Student: The target is dynein light chain from Sordariomyceta: MPGQNEKEAVPSKDQVDAQVKSADMSDEMQQEAIEIAQEAMLKFNIEKDIAQHIKKTFDDRKGPTWHCIVGRNFGSFVTHETKHFIYFYLGHCAILLFKTQ

The starting antibody Fv is: VH: EVTLKESGPALVKPTQTLTLTCTFSGFPFDKYLLAIGWIRQPPGKALEWLANIFADDFKNYNPSLKNRLTISKDTSKNQVVLTMTNMDPVDTATYYCARIYGIKDFVWGQGTMVTVSS VL: DIQMTQSPSSLSASVGDRVTITCLASEDVYIFLAWYQQKPGKAPKLLIYAASNLQSGVPSRFSGSGSGTDYTLTISSLQPEDFATYYCQQLLSGPWTFGGGTKVEIK

Computed backbone of the complex, before any changes:
Amino acid sequence: MPGQNEKEAVPSKDQVDAQVKSADMSDEMQQEAIEIAQEAMLKFNIEKDIAQHIKKTFDDRKGPTWHCIVGRNFGSFVTHETKHFIYFYLGHCAILLFKTQ
Amino acid sequence: EVTLKESGPALVKPTQTLTLTCTFSGFPFDKYLLAIGWIRQPPGKALEWLANIFADDFKNYNPSLKNRLTISKDTSKNQVVLTMTNMDPVDTATYYCARIYGIKDFVWGQGTMVTVSS
Amino acid sequence: DIQMTQSPSSLSASVGDRVTITCLASEDVYIFLAWYQQKPGKAPKLLIYAASNLQSGVPSRFSGSGSGTDYTLTISSLQPEDFATYYCQQLLSGPWTFGGGTKVEIK
């Protein structure tokens, strides 16, 4: 997948608090994931509860089955449905969100 | 234009319950990143967060005051209400409401002074 | 609860001085930290959000830095209108706790 030009096509002022590290997801859905993560972090202080909120919100809005991992430092390797994967940092918090099936 | 205005009694006797109303305008209270919160500041002292309520009715309370606080909203009236039971002279403070949208947008009311004395 | 320890509690400075105020969180707040200015009889005014981002309309002499648990507000050249009390606040999770404040006074 060549080209930094793909990243430059959709700059967003709302990205100030997020660093997308890897994505196979539309720009609109990426922005939604970031916003829902911000909401979850405002409401909850335990990483498991943050992950649960994000997962449940995406299941409700986008249909099952979503999976979410929240932490500071972790490795991962997952299989996901095409166009339904994002890995991003919100501050120093790493968030992995993807759909199966 | 976003505005928030606090209303309630200026004087409360010890042991009474304080009821404060935040009347807001200039925005619908319907986005999931929106919250309205209450903060107080005793004269000459630091700000202390009390409680907040999100548009979806999710609530947070200061744990040291949780047994004394109740926050609720009536979106048809553009109001958020805080009650605080068993008031004591140490609760004398200016009480503010504020709108919070994500981590970027804080709009404060002017505050209302509440004095607790016999 | 995440505790916010702010220092110094007060300082005296002259116009033109560089002023540094620190805020220490009891646990990592992941840059979810805001700085406020408050003048007597007024509501607080947001200066800095997300640790380092300047709010619209705030002069560029204000800056924020830090990460993890340690955060700093700097006023590069103090002006007469900057004599006020400054607060930090963590916004990672509720309750959104404040620091104890730093009163900046005219020397």

All structures and effects here are model predictions, untested by experiment.

With each chain numbered sequentially, the first trial is VL L91V in CDR-L3. What happens?

Tutor: The change is predicted to be harmless but brings no gain, so the start remains the incumbent, the best design so far. Neither version docks reliably enough to assign contacts.

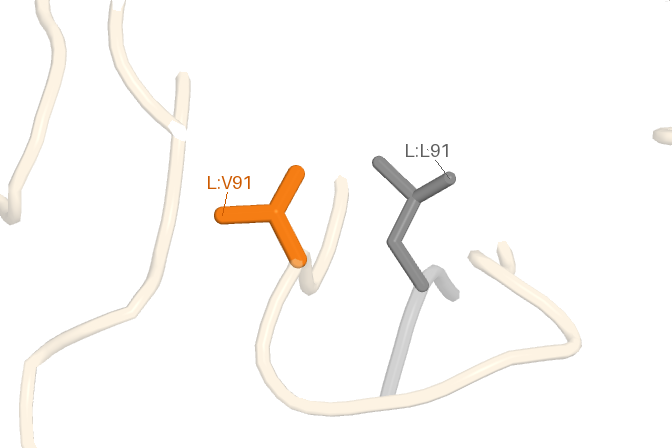
VL L91V has no target residue near enough to draw; close-ups show old side chains gray, new ones orange and target residues blue. In every panel, a dashed line is a polar contact in that particular model; the text follows the consensus of the predictions, so the two can differ.

Student: What about VH F54R, trading a CDR-H2 ring for a positive charge?

Tutor: The predicted effect is negative. With the binding mode still uncertain, no contact explains why.

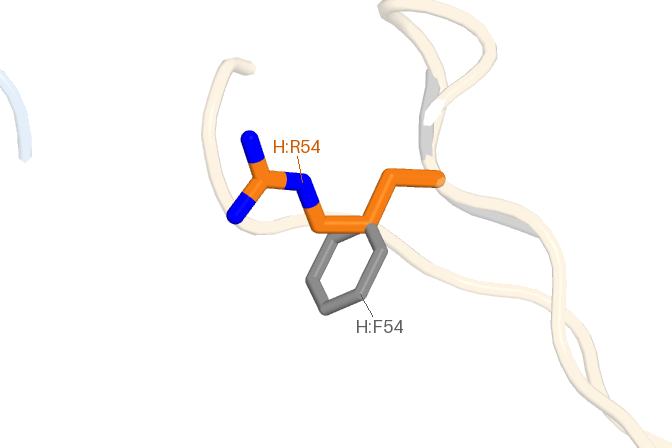
VH F54R is overlaid in the new pose, with no target residue close enough to show.

Student: And VH F54Q + VL S93L, making that site polar and CDR-L3 more hydrophobic?

Tutor: That is a poorer predicted binder. Its placement is unresolved, and either change could be responsible.

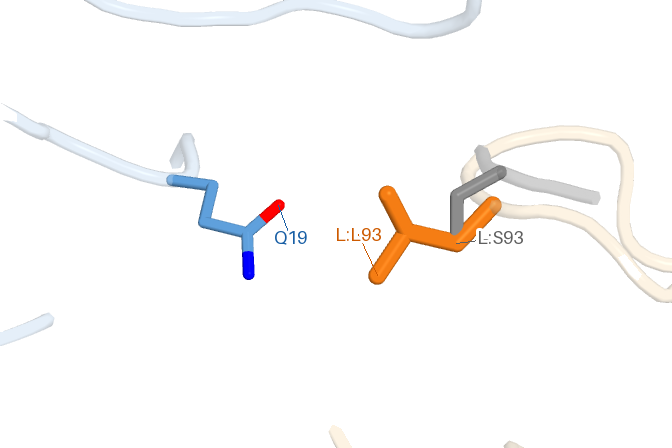
VL S93L is overlaid in the new pose with target Gln19.

Student: VH D56Y + VL D28E removes an acid from CDR-H2 and lengthens one in CDR-L1. How does it fare?

Tutor: It is predicted to bind more weakly, again without a dependable structure to interpret.

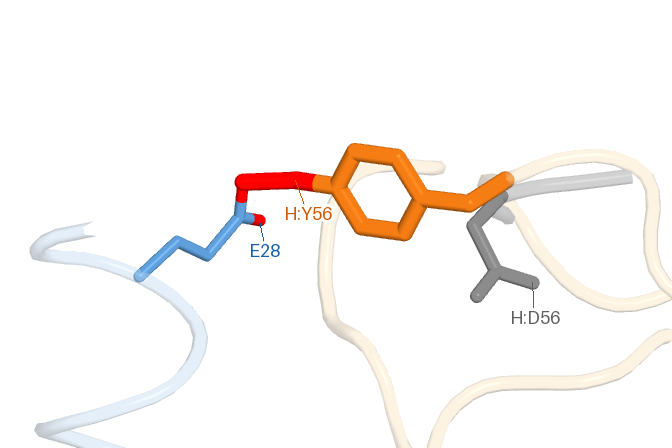
VH D56Y is overlaid in the new pose with target Glu28.

Student: VH Y32F + VH F58G takes a hydroxyl from CDR-H1 and a ring from CDR-H2. What follows?

Tutor: Together they are predicted to be harmful. Docking stays ambiguous, so the cause is unknown.

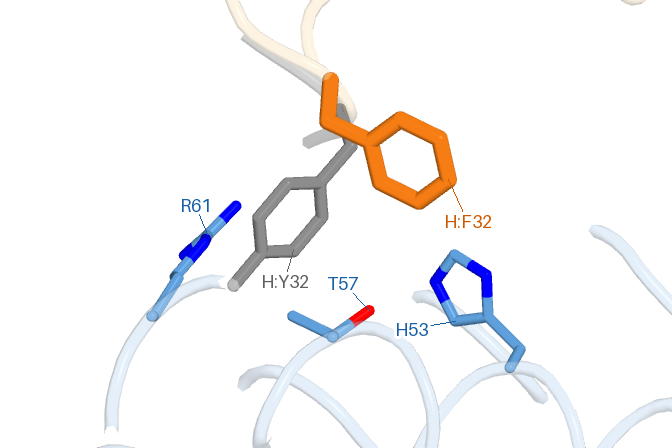
VH Y32F is overlaid in the new pose with target His53, Thr57 and Arg61.

Student: What does shrinking a CDR-L1 side chain with VL F32V do?

Tutor: The predicted effect is neutral, and the Fv still has no settled position.

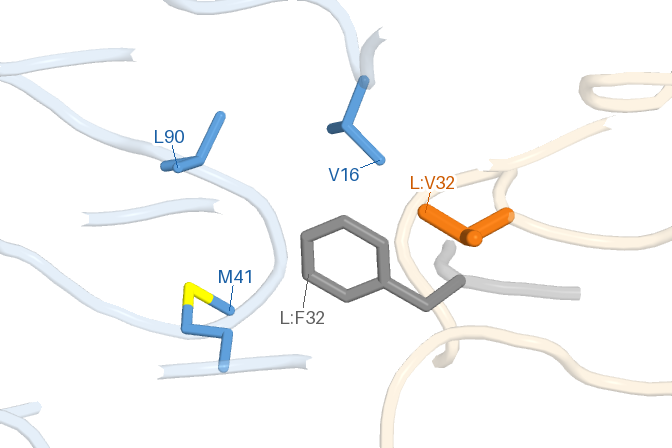
VL F32V appears with target Val16, Met41 and Leu90.

Student: How about a short acid in CDR-H2, VH F54D?

Tutor: It is a poorer predicted binder, also without a clear pose. Since either charge does worse than phenylalanine, this position may prefer a hydrophobic side chain.

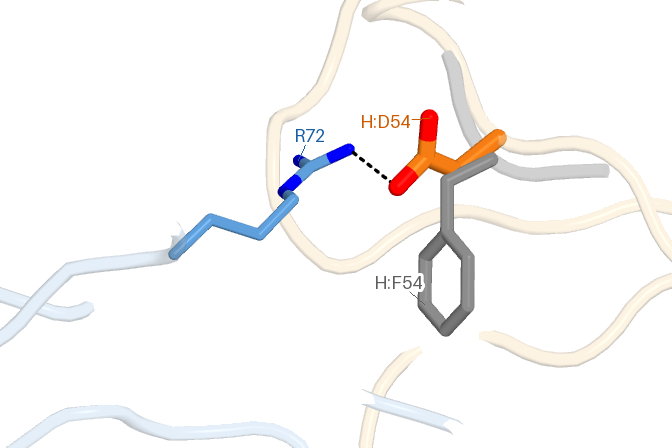
VH F54D is overlaid in the new pose with target Arg72.

Student: VH G102Y puts a ring where CDR-H3 has no side chain. What is the result?

Tutor: It is predicted to bind far more tightly and becomes the incumbent. A defined pose emerges, with VH Tyr102 hydrogen-bonding to target Asp17 and resting against both that loop residue and helical Gln38. An uncharged side chain reaching this surface probably helps seat CDR-H3, and replacing glycine may also steady the loop.

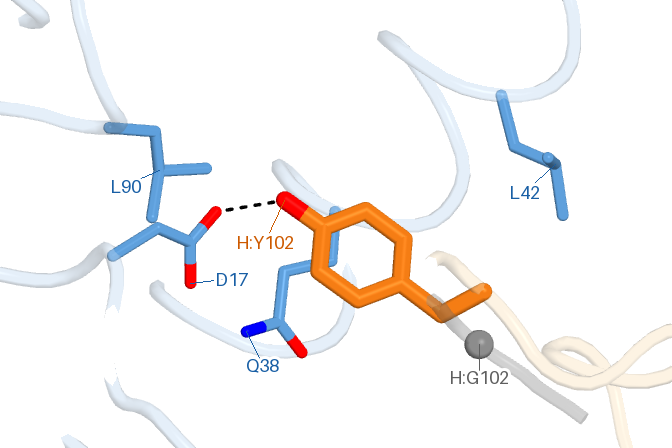
VH G102Y appears with target Asp17, Gln38, Leu42 and Leu90.

Student: VH Y102T + VL N53D replaces that tyrosine and a CDR-L2 asparagine that grazes target Val16. How does it compare?

Tutor: The predicted effect is strongly negative, and the defined pose disappears. Short, branched threonine may fit poorly, though the new VL acid could also contribute.

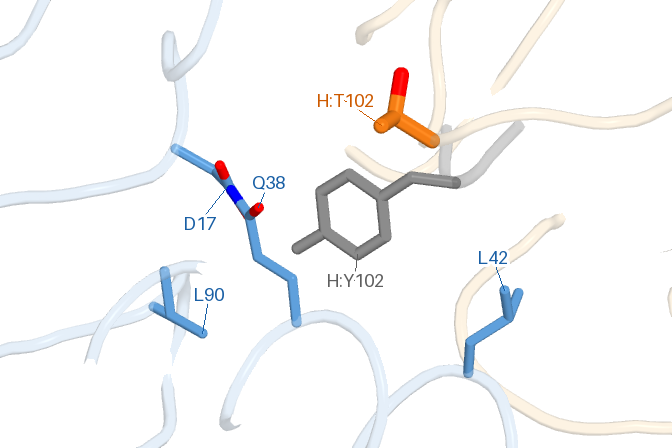
VH Y102T is laid onto the earlier pose with target Asp17, Gln38, Leu42 and Leu90.

Student: In CDR-L1, VL Tyr30 lies against target Arg72 and His92, hydrogen-bonding to the arginine. What does VL Y30D do?

Tutor: It is predicted to be helpful and is carried forward. VL Asp30 meets target Gly91 and His92 and hydrogen-bonds to the His92 backbone, suggesting that a short acceptor suits this loop. Elsewhere, VL Ile31 gains contact with target Asp17 and Gly91, and VL Tyr49 with target Val16. VL Phe32 leaves target Gly91, and VH Tyr32 loses a hydrogen bond to target Glu35.

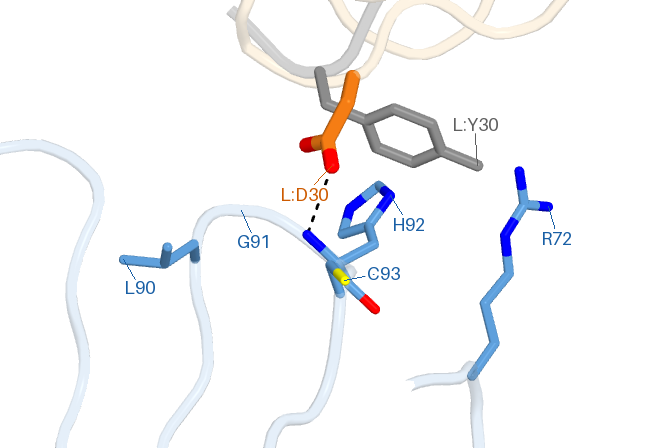
VL Y30D appears with target Arg72, Leu90, Gly91, His92 and Cys93.

Student: VH Tyr32 touches target Glu39 and hydrogen-bonds to Arg61, while the VL Gly94 backbone in CDR-L3 bonds to target Asn45. What about VH Y32I + VL G94L?

Tutor: This is a far better predicted binder, and both changes join the incumbent. VH Ile32 lies along the target helix at Glu35, Ile36 and Glu39, and VL Leu94 keeps the backbone bond. VL Tyr49 loses target Val16, and VL Ser93 its hydrogen bond to target Asn45. Snugger helix packing or a less flexible CDR-L3 could explain the gain, but neither change is tested alone.

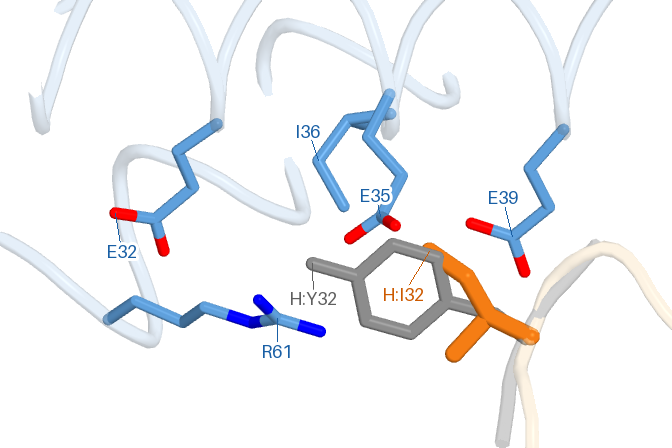
VH Y32I appears with target Glu32, Glu35, Ile36, Glu39 and Arg61.

Student: VH Phe54 now rests on target Leu42 and Lys43. What happens with VH F54I?

Tutor: The variant is predicted to bind more weakly. Isoleucine reaches the same residues, but VH Tyr102 loses a contact with target Leu42 while VH Ile103 gains one with target Asp17. Hydrophobicity alone seems insufficient; the ring's size or flatness probably matters.

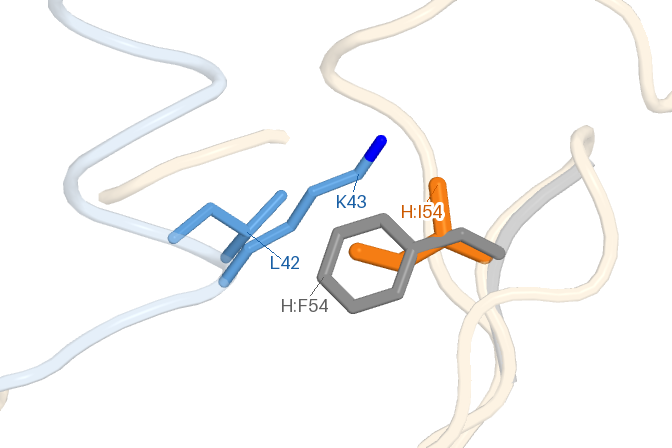
VH F54I is overlaid in the new pose with target Leu42 and Lys43.

Student: VH Tyr102 contacts target Asp17, Gln38 and Leu42, with its hydrogen bond to Asp17. How does VH Y102N fare?

Tutor: It is predicted to be harmless, though the incumbent keeps tyrosine. Asparagine retains only the Gln38 contact, so the ring and the Asp17 bond appear dispensable in this background.

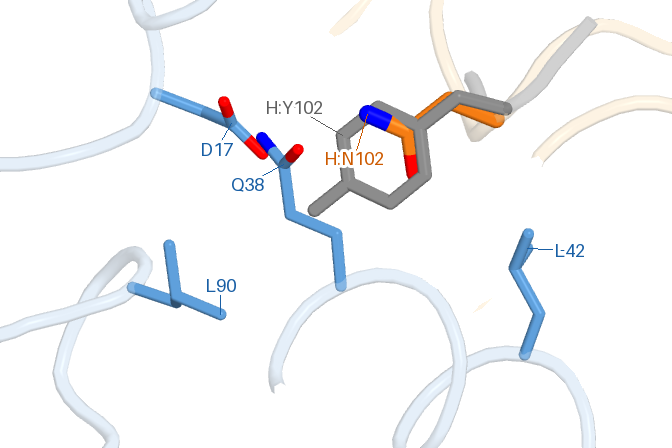
VH Y102N appears with target Asp17, Gln38, Leu42 and Leu90.

Student: VL Ser93 just brushes target Asn45. And VL S93N?

Tutor: Predicted binding is about the same, so serine stays. The longer side chain settles against Asn45, but added contact need not bring a gain.

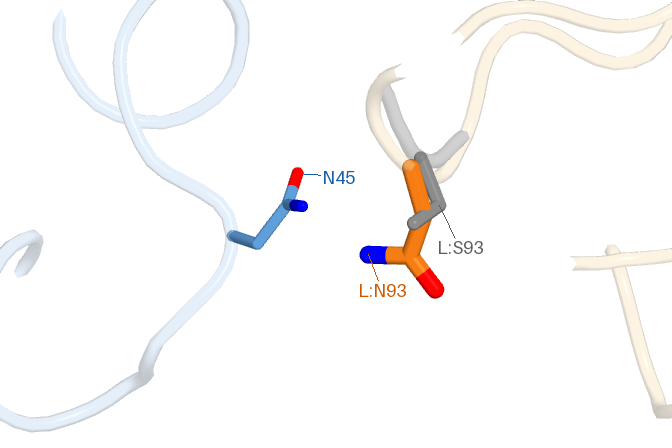
VL S93N appears with target Asn45.

Student: VH F54E + VH Y101R replaces the ring on target Leu42 and Lys43 and a CDR-H3 tyrosine skimming target Asp14. What is the effect?

Tutor: The pair is predicted to be very harmful, leaving no reliable pose despite opposite charges near both sites. Losing the VH Phe54 packing would fit the other results there, but the arginine's share is unknown.

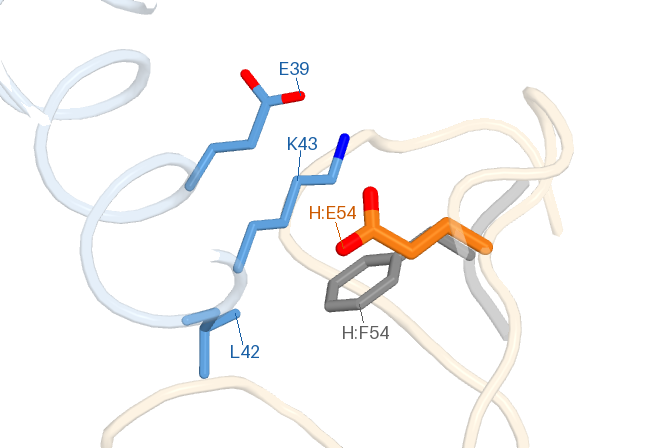
VH F54E is laid onto the earlier pose with target Glu39, Leu42 and Lys43.

Student: What if VH Y102R replaces the tyrosine beside target Asp17, Gln38 and Leu42?

Tutor: It is predicted to bind far more weakly. Arginine forms a salt bridge with Asp17 and both touches and hydrogen-bonds to Gln38. It loses Leu42, but so does the tolerated asparagine, so the contacts don't explain the drop. Partly burying a long, charged side chain may cost more than its bonds repay.

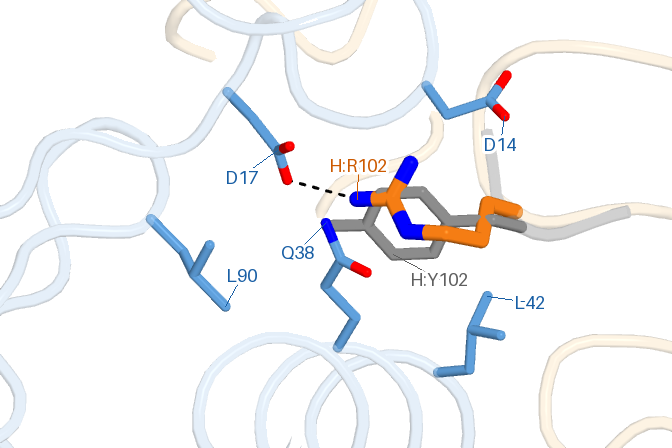
VH Y102R appears with target Asp14, Asp17, Gln38, Leu42 and Leu90.

Student: VH Phe58 leans on target Lys43 and Phe44, and the VL Leu94 backbone bonds to target Asn45. What about VH F58L + VL L94F?

Tutor: That is a much poorer predicted binder. Those contacts persist and VL Phe94 adds packing against target Lys43 and Asn45, but the pose shifts. Moving bulk between the two sites may disturb the fit, and neither change can be singled out.

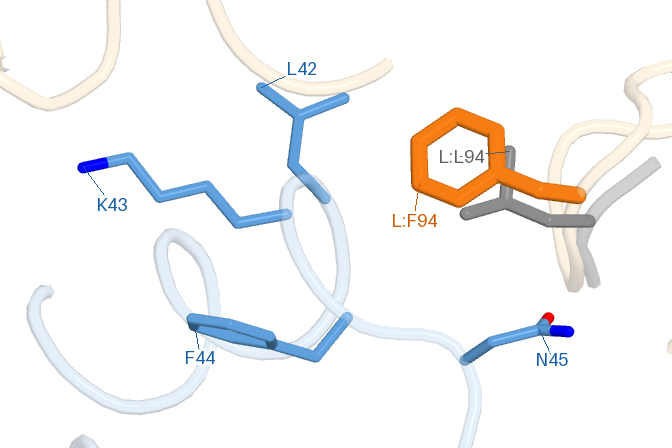
VL L94F appears with target Leu42, Lys43, Phe44 and Asn45.

Student: In CDR-H1, VH Leu33 sits against target Glu35, Gln38 and Glu39. What does VH L33A do?

Tutor: The predicted effect is neutral, and leucine stays. Alanine loses Glu35 but keeps the other two and adds a hydrogen bond from its backbone to Glu39, while VL Ser93 regains its bond to target Asn45. These may offset the lost packing.

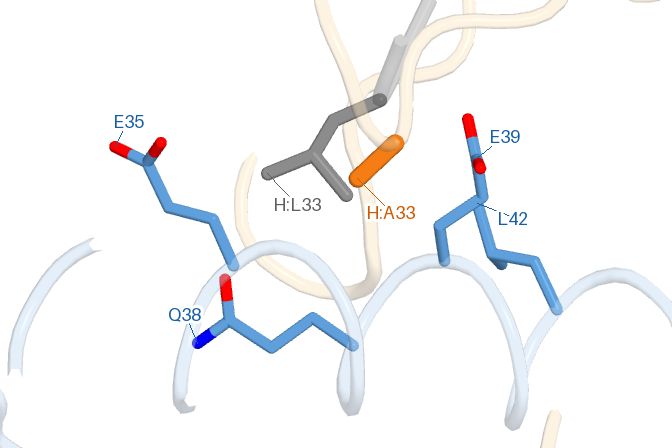
VH L33A appears with target Glu35, Gln38, Glu39 and Leu42.

Student: Which design is best overall?

Tutor: VH Y32I + VH G102Y + VL Y30D + VL G94L is a far better predicted binder than the start, with a confidently modelled interface. Its sequence is: VH: EVTLKESGPALVKPTQTLTLTCTFSGFPFDKILLAIGWIRQPPGKALEWLANIFADDFKNYNPSLKNRLTISKDTSKNQVVLTMTNMDPVDTATYYCARIYYIKDFVWGQGTMVTVSS VL: DIQMTQSPSSLSASVGDRVTITCLASEDVDIFLAWYQQKPGKAPKLLIYAASNLQSGVPSRFSGSGSGTDYTLTISSLQPEDFATYYCQQLLSLPWTFGGGTKVEIK

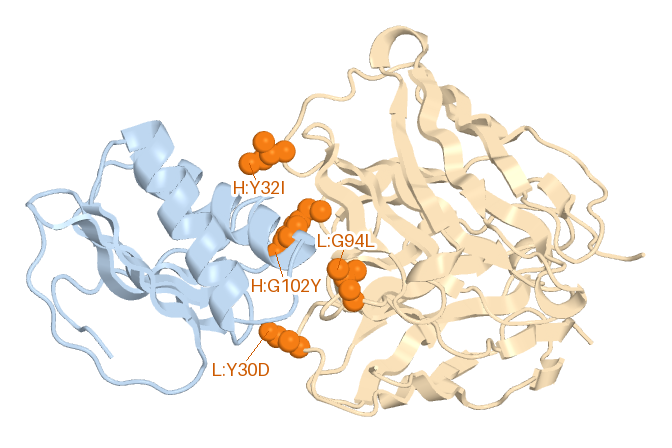
The final complex shows the target pale blue, the binder pale orange and the changed side chains as orange spheres.

Student: What does this target want from a binder?

Tutor: The predictions favor hydrophobic cover along the target helix from Glu35 to Lys43. VH Ile32 lies at one end, beside VH position 33, where leucine or alanine serves. VL Phe32 meets target Met41 and VL Trp96 meets target Leu42. VH Phe54 and VH Phe58 cover target Leu42 through Phe44, with the clearest case for a ring at VH 54.

Polar contacts surround this patch. VH Lys104 pairs with target Asp14, and VH Asp56 with target Lys43, despite the target's nearby Glu39. VH Asn60 and the short VL Asp30 bond to the target backbone at Lys43 and His92 respectively, and the VL Leu94 backbone bonds to target Asn45.

At VH 102, the predictions favor an uncharged side chain reaching target Gln38, either tyrosine or asparagine. They disfavor glycine or arginine there, charge or isoleucine at VH 54, and swapping phenylalanine and leucine between VH 58 and VL 94.